# Binder designs for a DUF1801 domain-containing protein from Actinomycetota

Target sequence: MRVDASTIPEYFEAAGDRESDLREIDRIITQAAPDLKRQLFVGPSITMIGYGEMTWERPSGSGVWPLLGVALQKHYFAVYVAATRDGVMLAEHYSDRLGKTNNGKSCIRFRRVSDIDETEFANAVTDAVAWAEVQEERFGRNCAVPLLDGTGTE

Starting binder sequence: SRRRELIEELIDFFFDLKITLSFEFAKFMKENGIETDDEEYVKFSDFIDKIFSQVIKLLEELLDSE

Predicted starting complex, target first:
Amino acid sequence: MRVDASTIPEYFEAAGDRESDLREIDRIITQAAPDLKRQLFVGPSITMIGYGEMTWERPSGSGVWPLLGVALQKHYFAVYVAATRDGVMLAEHYSDRLGKTNNGKSCIRFRRVSDIDETEFANAVTDAVAWAEVQEERFGRNCAVPLLDGTGTE
Amino acid sequence: SRRRELIEELIDFFFDLKITLSFEFAKFMKENGIETDDEEYVKFSDFIDKIFSQVIKLLEELLDSE
Repeated sequence: MRVDASTIPEYFEAAGDRESDLREIDRIITQAAPDLKRQLFVGPSITMIGYGEMTWERPSGSGVWPLLGVALQKHYFAVYVAATRDGVMLAEHYSDRLGKTNNGKSCIRFRRVSDIDETEFANAVTDAVAWAEVQEERFGRNCAVPLLDGTGTE
Repeated sequence: SRRRELIEELIDFFFDLKITLSFEFAKFMKENGIETDDEEYVKFSDFIDKIFSQVIKLLEELLDSE
């Protein structure tokens, strides 16, 4: 979902009544993966808090994509996970272990932070970091993730 | 409204599918011996991304017309 925010503090404010849950999601990610660069990602269709940075370059342009993205949707949070384990995307790999979630293959969807198993969510985060470290440089790399028309800002 | 909520869910569905397909396409190409810096892989990856971006854009326009 597009969100009218240009900084991470503005993104937290935009959460309104869901700000405390969003801050708790952020704390879980930053505790599990303290070395990931946190920045706001602004695309044509989505605004989200990004964790980690994967560089992409194509003849049509260049940019960055986050290893993890936390997006405000109208009635739920969506956490996009751009990583795999054993050939399966991590959101799918964890789909039966995260509690009250409605996962896609690349995203974890839930209404409240209390709906998720915090330990398994942190495990998914650490698995994403492990995938990234095998594939490329720790915080900047080319990889086979989607081309997105977004920019990272802090 | 239920219509607005459905359109928003479709945008999220196609965004998830876009990310998923990029990983599946890279996997398919690597299984066929084509690396991600290969010129043909890059062209098809760009083409696929543009298609999904256009679908999402049209859904956004539909939402804005509500």

All structures and effects on binding described here came from computational prediction, and none was measured.

## F to Y at position 13, K to A at position 18

These replacements in the binder's first helix were expected to enhance affinity. Y13 lay against target R109, which F13 had only grazed. K18 had brushed target P146, L147 and L148, whereas A18 settled against V145. The pose shifted, and binder D16 gained a salt bridge to R109. Removing a long, charged chain from beside a hydrophobic stretch may have helped, although neither replacement was tried alone. This design became the parent.

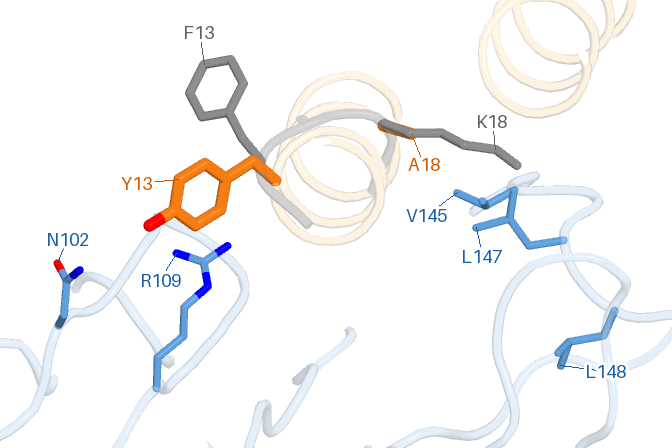
K to A at position 18 and F to Y at position 13 near target R109, V145 and L147, with old side chains gray, new ones orange and target residues blue. The close-ups each come from a single predicted structure, whose polar contacts are dashed; the text counts only contacts that most of the models share.

## E to I at position 8, F to H at position 23

This pair was predicted to impair binding severely, and the design could not be placed reliably on the target. In the parent's first helix, E8 touched target M1, while F23 occupied a largely nonpolar site that included target A82, A83, M89 and W131. The more polar histidine plausibly suited that site poorly. The parent was kept.

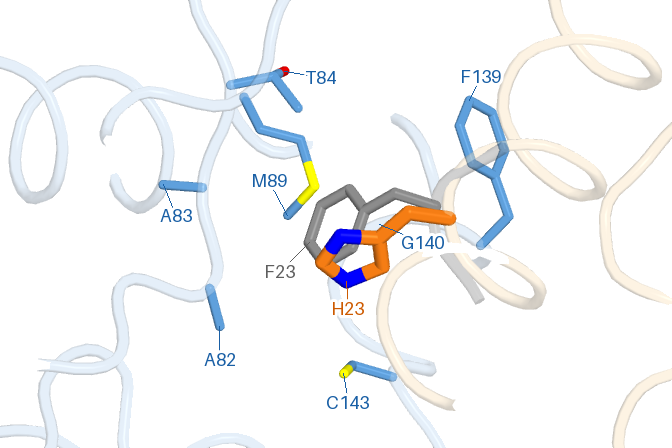
F to H at position 23, overlaid on the parent's pose near target A82, A83, T84 and M89.

## A to I at position 26, K to V at position 30

A large loss of affinity was predicted. Neither first-helix position had held a steady contact before. Both new side chains reached target F139, and I26 also met A144, but the pose shifted and binder Y13 left target R109. The added hydrophobic contact may have come at the expense of the existing fit, and the parent stayed.

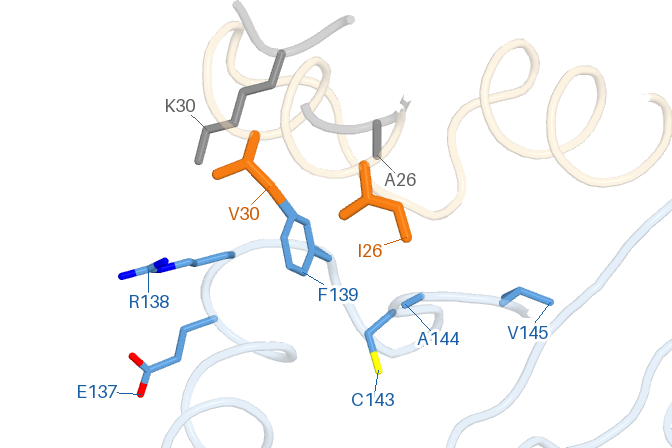
A to I at position 26 and K to V at position 30, near target F139 and A144.

## S to A at position 45, F to L at position 47

Predicted binding was essentially unchanged by these second-helix replacements. Binder A45 touched target R58 as serine had, suggesting that the hydroxyl was dispensable. Position 47 made no lasting target contact with either side chain. Neither replacement was carried forward.

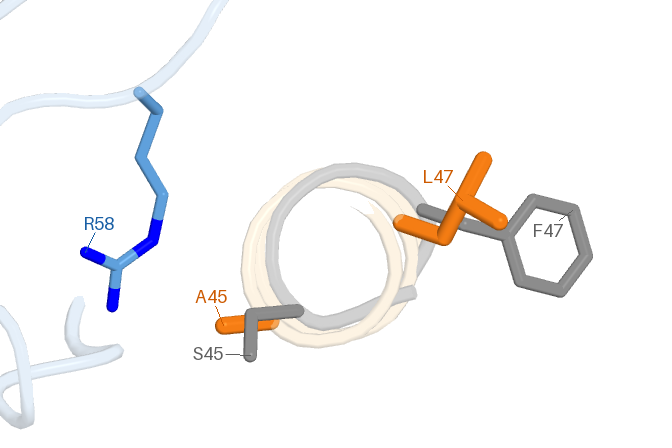
S to A at position 45 and F to L at position 47, with target R58.

## A to R at position 26, E to T at position 60

The design was expected to reduce affinity. It adopted a different pose, with binder R26 hydrogen-bonded to the target backbone at S95, G99 and T101. In the second helix, T60 kept none of the contacts of E60, which had included a salt bridge to target R2 and hydrogen bonds to S45. The new bonds apparently did not compensate, and the parent was retained.

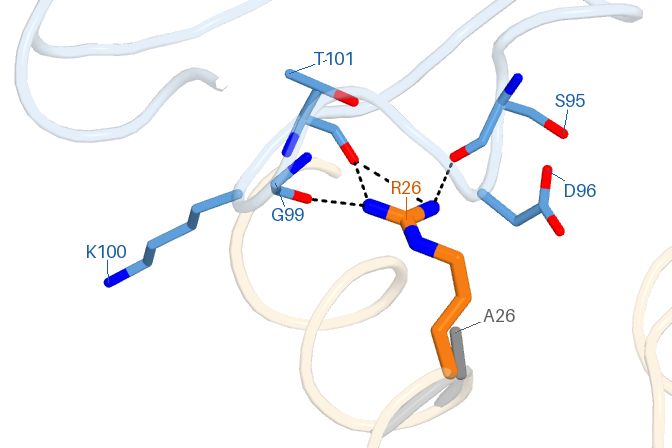
A to R at position 26, with the parent overlaid on the new pose near target S95, D96, G99 and T101.

## D to R at position 16, E to A at position 60

Binding was predicted to suffer greatly, and no dependable pose emerged. Binder D16 had hydrogen-bonded to target S106 and paired with R109, so arginine would bring a bulky like charge to that site. A60 could not reproduce the polar contacts of glutamate either. Both replacements were discarded.

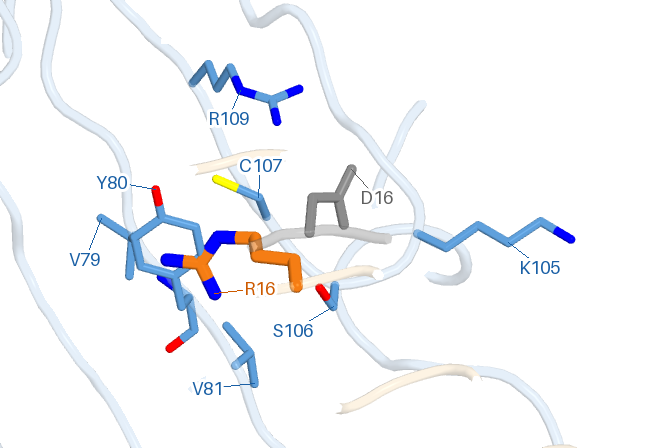
D to R at position 16, overlaid on the parent's pose near target S106, C107 and R109.

## D to N at position 37, V to A at position 42

These modest replacements were expected to reduce affinity sharply, leaving the pose uncertain. D37, in the binder's loop, had only skimmed target R138, and V42, in the second helix, had rested against P59. Such sparse contacts did not explain so large an effect. The parent stood.

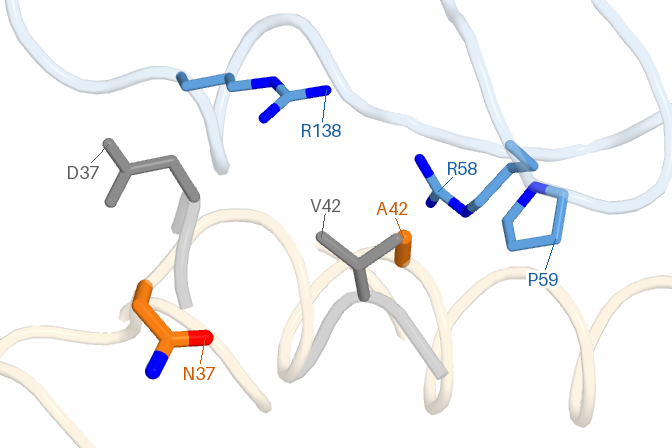
V to A at position 42 and D to N at position 37, overlaid on the parent's pose near target R58, P59 and R138.

## E to D at position 5, E to N at position 60

Shortening these side chains was predicted to improve binding. D5, early in the first helix, kept the hydrogen bond to target H75 and added a salt bridge to K74. N60 gave up the salt bridge to target R2 but hydrogen-bonded to S45 and the backbone of P44, so a neutral amide seemed adequate there. Elsewhere, binder F15 reached target L148 and the backbone of binder T36 bonded to target R141. With both replacements, this design became the new parent.

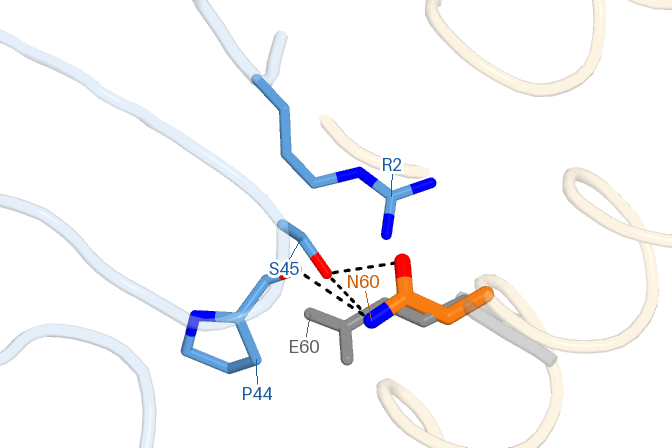
E to N at position 60, with target R2, P44 and S45.

## S to T at position 22, D to P at position 49

Little change in affinity was expected. T22, in the first helix, still touched target C143 but lost serine's hydrogen bond to its backbone. P49 stayed against target R58 and P146 without aspartate's salt bridge. Proline usually strains a helix, but new hydrogen bonds from binder S45 and D46 to the target may have offset the costs. The parent was not replaced.

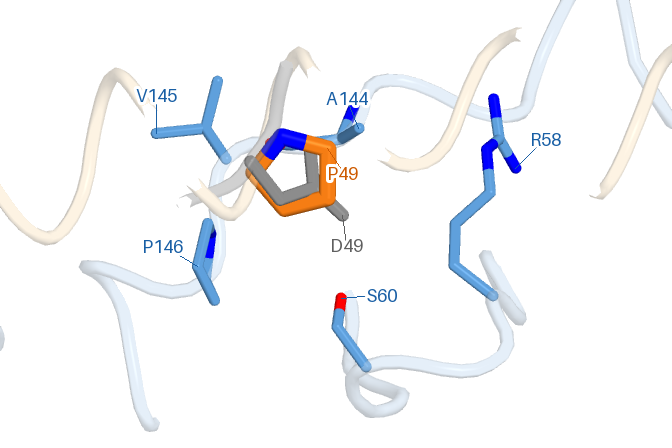
D to P at position 49, near target R58 and P146.

## I to H at position 11, D to N at position 12

This first-helix pair was predicted to impair binding substantially. H11 hydrogen-bonded to target S45, which isoleucine had scarcely reached. N12 preserved the hydrogen bonds to target Y76 and Y80, but the salt bridge to R109 became a neutral hydrogen bond. The missing charge was a plausible cause, though H11 could have contributed. The design was set aside.

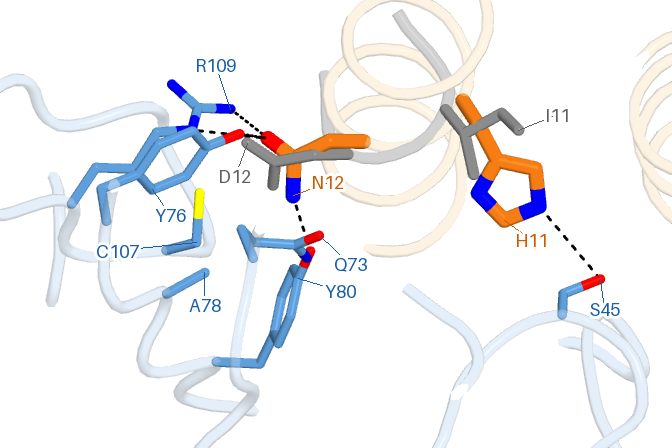
D to N at position 12 and I to H at position 11, with target S45, Y76, Y80 and R109.

## D to S at position 12, S to E at position 45

Lower affinity was predicted here. Binder S12 hydrogen-bonded to target Y76, Y80 and R109, but neither it nor binder D16 formed a salt bridge with R109. Binder E45 gained salt bridges to target R58 and R141, which apparently could not make up the loss. The parent was kept.

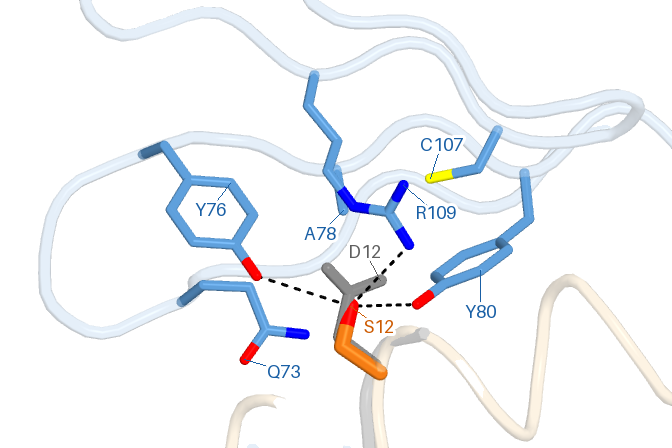
D to S at position 12, near target Y76, Y80 and R109.

## A to L at position 18, Y to F at position 41

The replacements were expected to weaken binding. Binder L18 made fuller contact than alanine, touching target V145 and L147. In the second helix, F41 lost tyrosine's contact with target R141, and the bond from binder T36 to R141 also disappeared. Either added bulk or the missing hydroxyl may have loosened this edge of the interface. Neither replacement was retained.

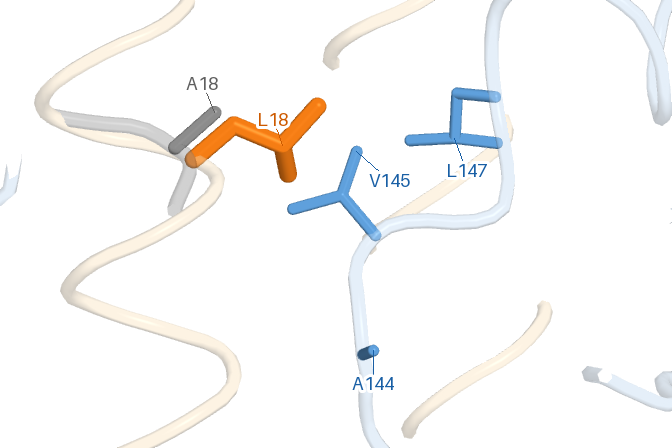
A to L at position 18, beside target A144, V145 and L147.

## D to H at position 16, I to T at position 56

A steep fall in affinity was predicted, with no trustworthy pose. Like arginine, histidine at binder position 16 lacked the negative charge that complemented target R109. Threonine also offered less nonpolar surface where I56, in the second helix, had met target P44, S45 and L147. The parent remained.

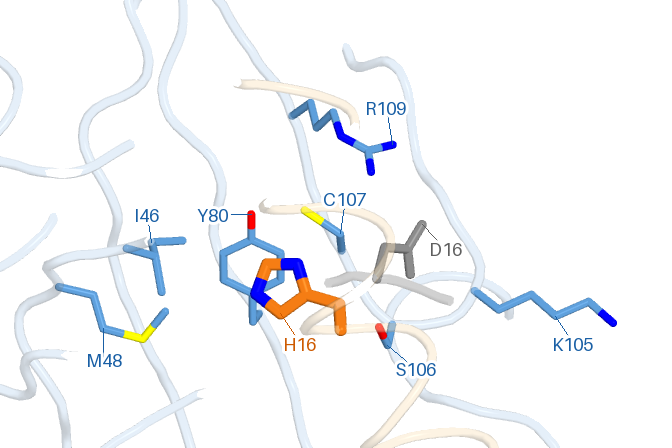
D to H at position 16, overlaid on the parent's pose near target S106, C107 and R109.

## S to F at position 22, F to K at position 23

This design was expected to impair binding heavily and had no well-defined placement. Binder F22 lacked a hydroxyl for bonding to the backbone of target C143, while K23 would carry a charge into the nonpolar site around target M89 and W131. Either could have been costly, and both were dropped.

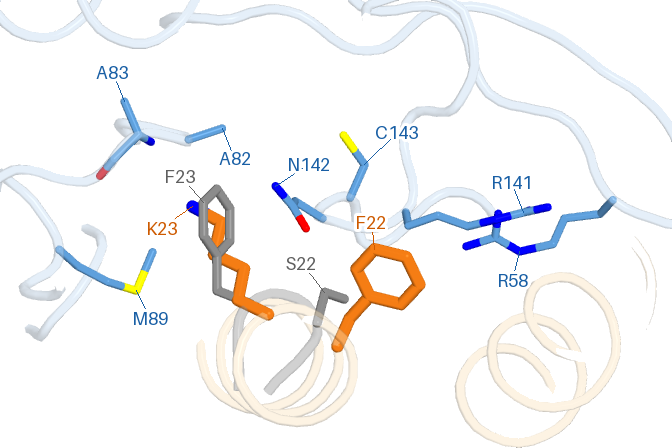
F to K at position 23 and S to F at position 22, overlaid on the parent's pose near target A82, M89, N142 and C143.

## R to L at position 4, F to H at position 23

Affinity was predicted to drop markedly. L4, near the binder's N terminus, removed a like charge from beside target R2 but made no stable contact. H23 stayed against target T84, M89 and W131 while losing A82 and A83. Its poor showing with different partner replacements pointed to histidine as the likelier liability. The parent was unchanged.

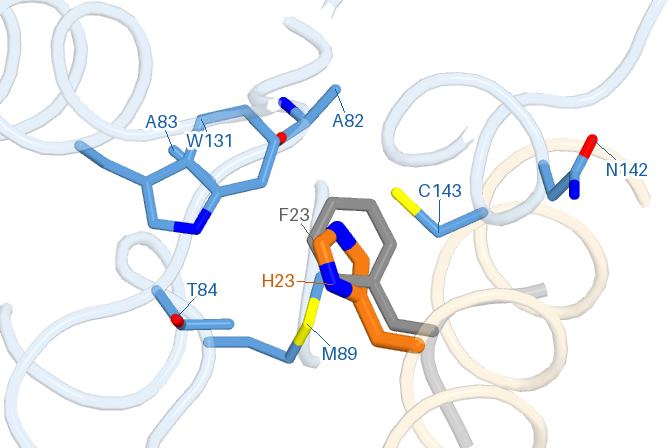
F to H at position 23, among target A82, A83, T84, M89 and W131.

## F to D at position 15, A to I at position 18

These first-helix replacements were expected to reduce affinity. F15 had filled a hydrophobic site formed by target I46, M48, W65, Y80, L147 and L148. D15 kept only Y80 of these and hydrogen-bonded to target S45. Binder I18 touched L147, probably too little to replace the ring's packing. The design was not pursued.

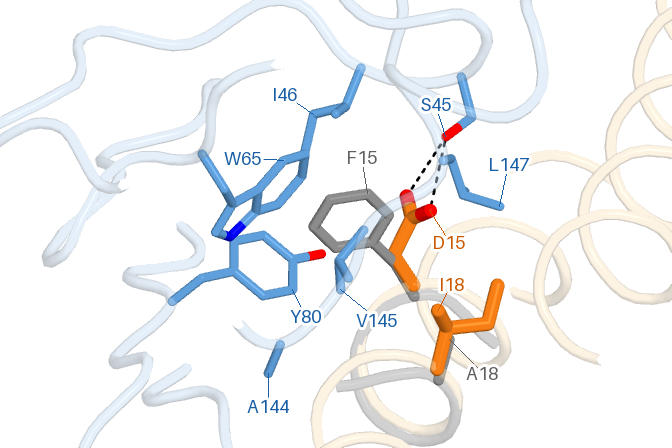
F to D at position 15 and A to I at position 18, near target I46, W65, Y80 and L147.

## D to W at position 12, I to F at position 19

Introducing these aromatic residues was predicted to impair binding greatly. Binder W12 lay against target G104, C107 and R109, without aspartate's salt bridge or its hydrogen bonds to Y76 and Y80. Binder F19 kept isoleucine's contacts with target W65, Y80 and S106 and added P146, making position 12 the more likely problem. The parent was retained.

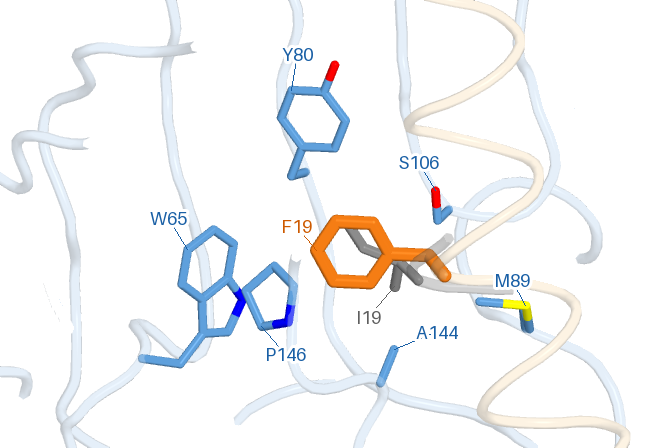
I to F at position 19, with target W65, Y80, S106 and P146.

## R to H at position 4, I to F at position 11

Weaker binding was expected from this pair. Binder H4 eased the like-charge encounter with target R2 without forming a contact, and F11 leaned against target S45. Binder D5 lost its hydrogen bond to target H75, and binder I56 lost touch with S45, perhaps displaced by the ring. Neither replacement was kept.

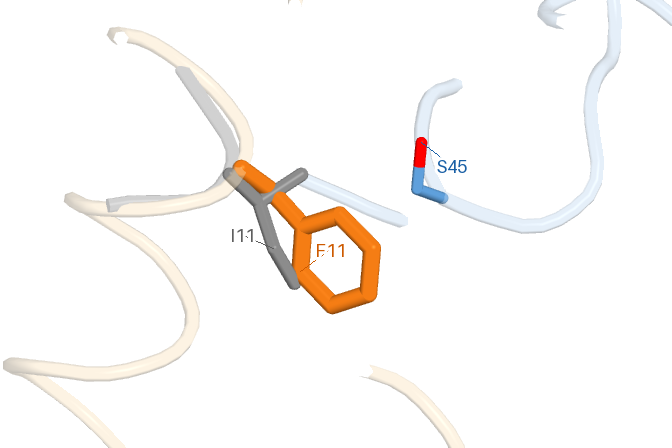
I to F at position 11, beside target S45.

## The final design

The best design carried E to D at position 5, F to Y at position 13, K to A at position 18 and E to N at position 60. It had a confidently modelled interface and was predicted to bind far better than the starting binder.

Final sequence: SRRRDLIEELIDYFFDLAITLSFEFAKFMKENGIETDDEEYVKFSDFIDKIFSQVIKLLNELLDSE

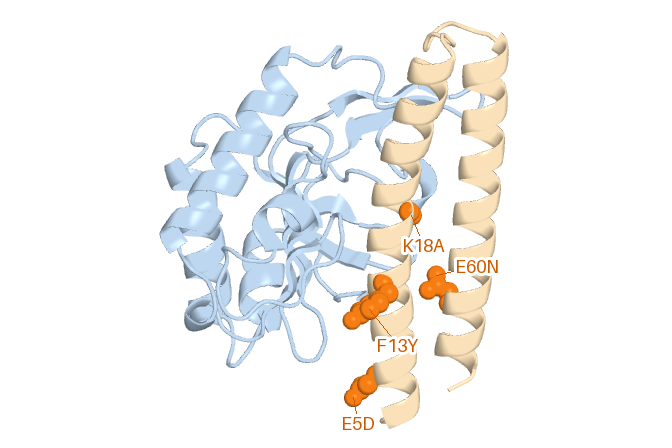
The final complex, with the target pale blue, the binder pale orange and side chains that differ from the start as orange spheres.

## What the predictions favored

Replacements came in pairs, so preferences at single positions remained inferences. The binder's first helix carried the core of the interface. The predictions favored aspartates at positions 12 and 16, sharing target R109 and hydrogen-bonding to target Y76, Y80 and S106. They also favored hydrophobic side chains alongside: F15 and I19 against target W65 and Y80, and F23 against target M89 and W131.

Around this core, the preferred binder had D5 by target K74, Y13 by R109, a small residue at position 18, Y41 by R141, nonpolar I56 by P44 and L147, and a short hydrogen-bonding side chain, N60, by S45. Binder positions 22, 45, 47 and 49 tolerated some change.

The predictions argued against removing the negative charge at binder position 12 or 16, placing polar or charged residues at 15 or 23, and enlarging positions 11, 18 or 26. New peripheral contacts did not rescue designs that disturbed the core.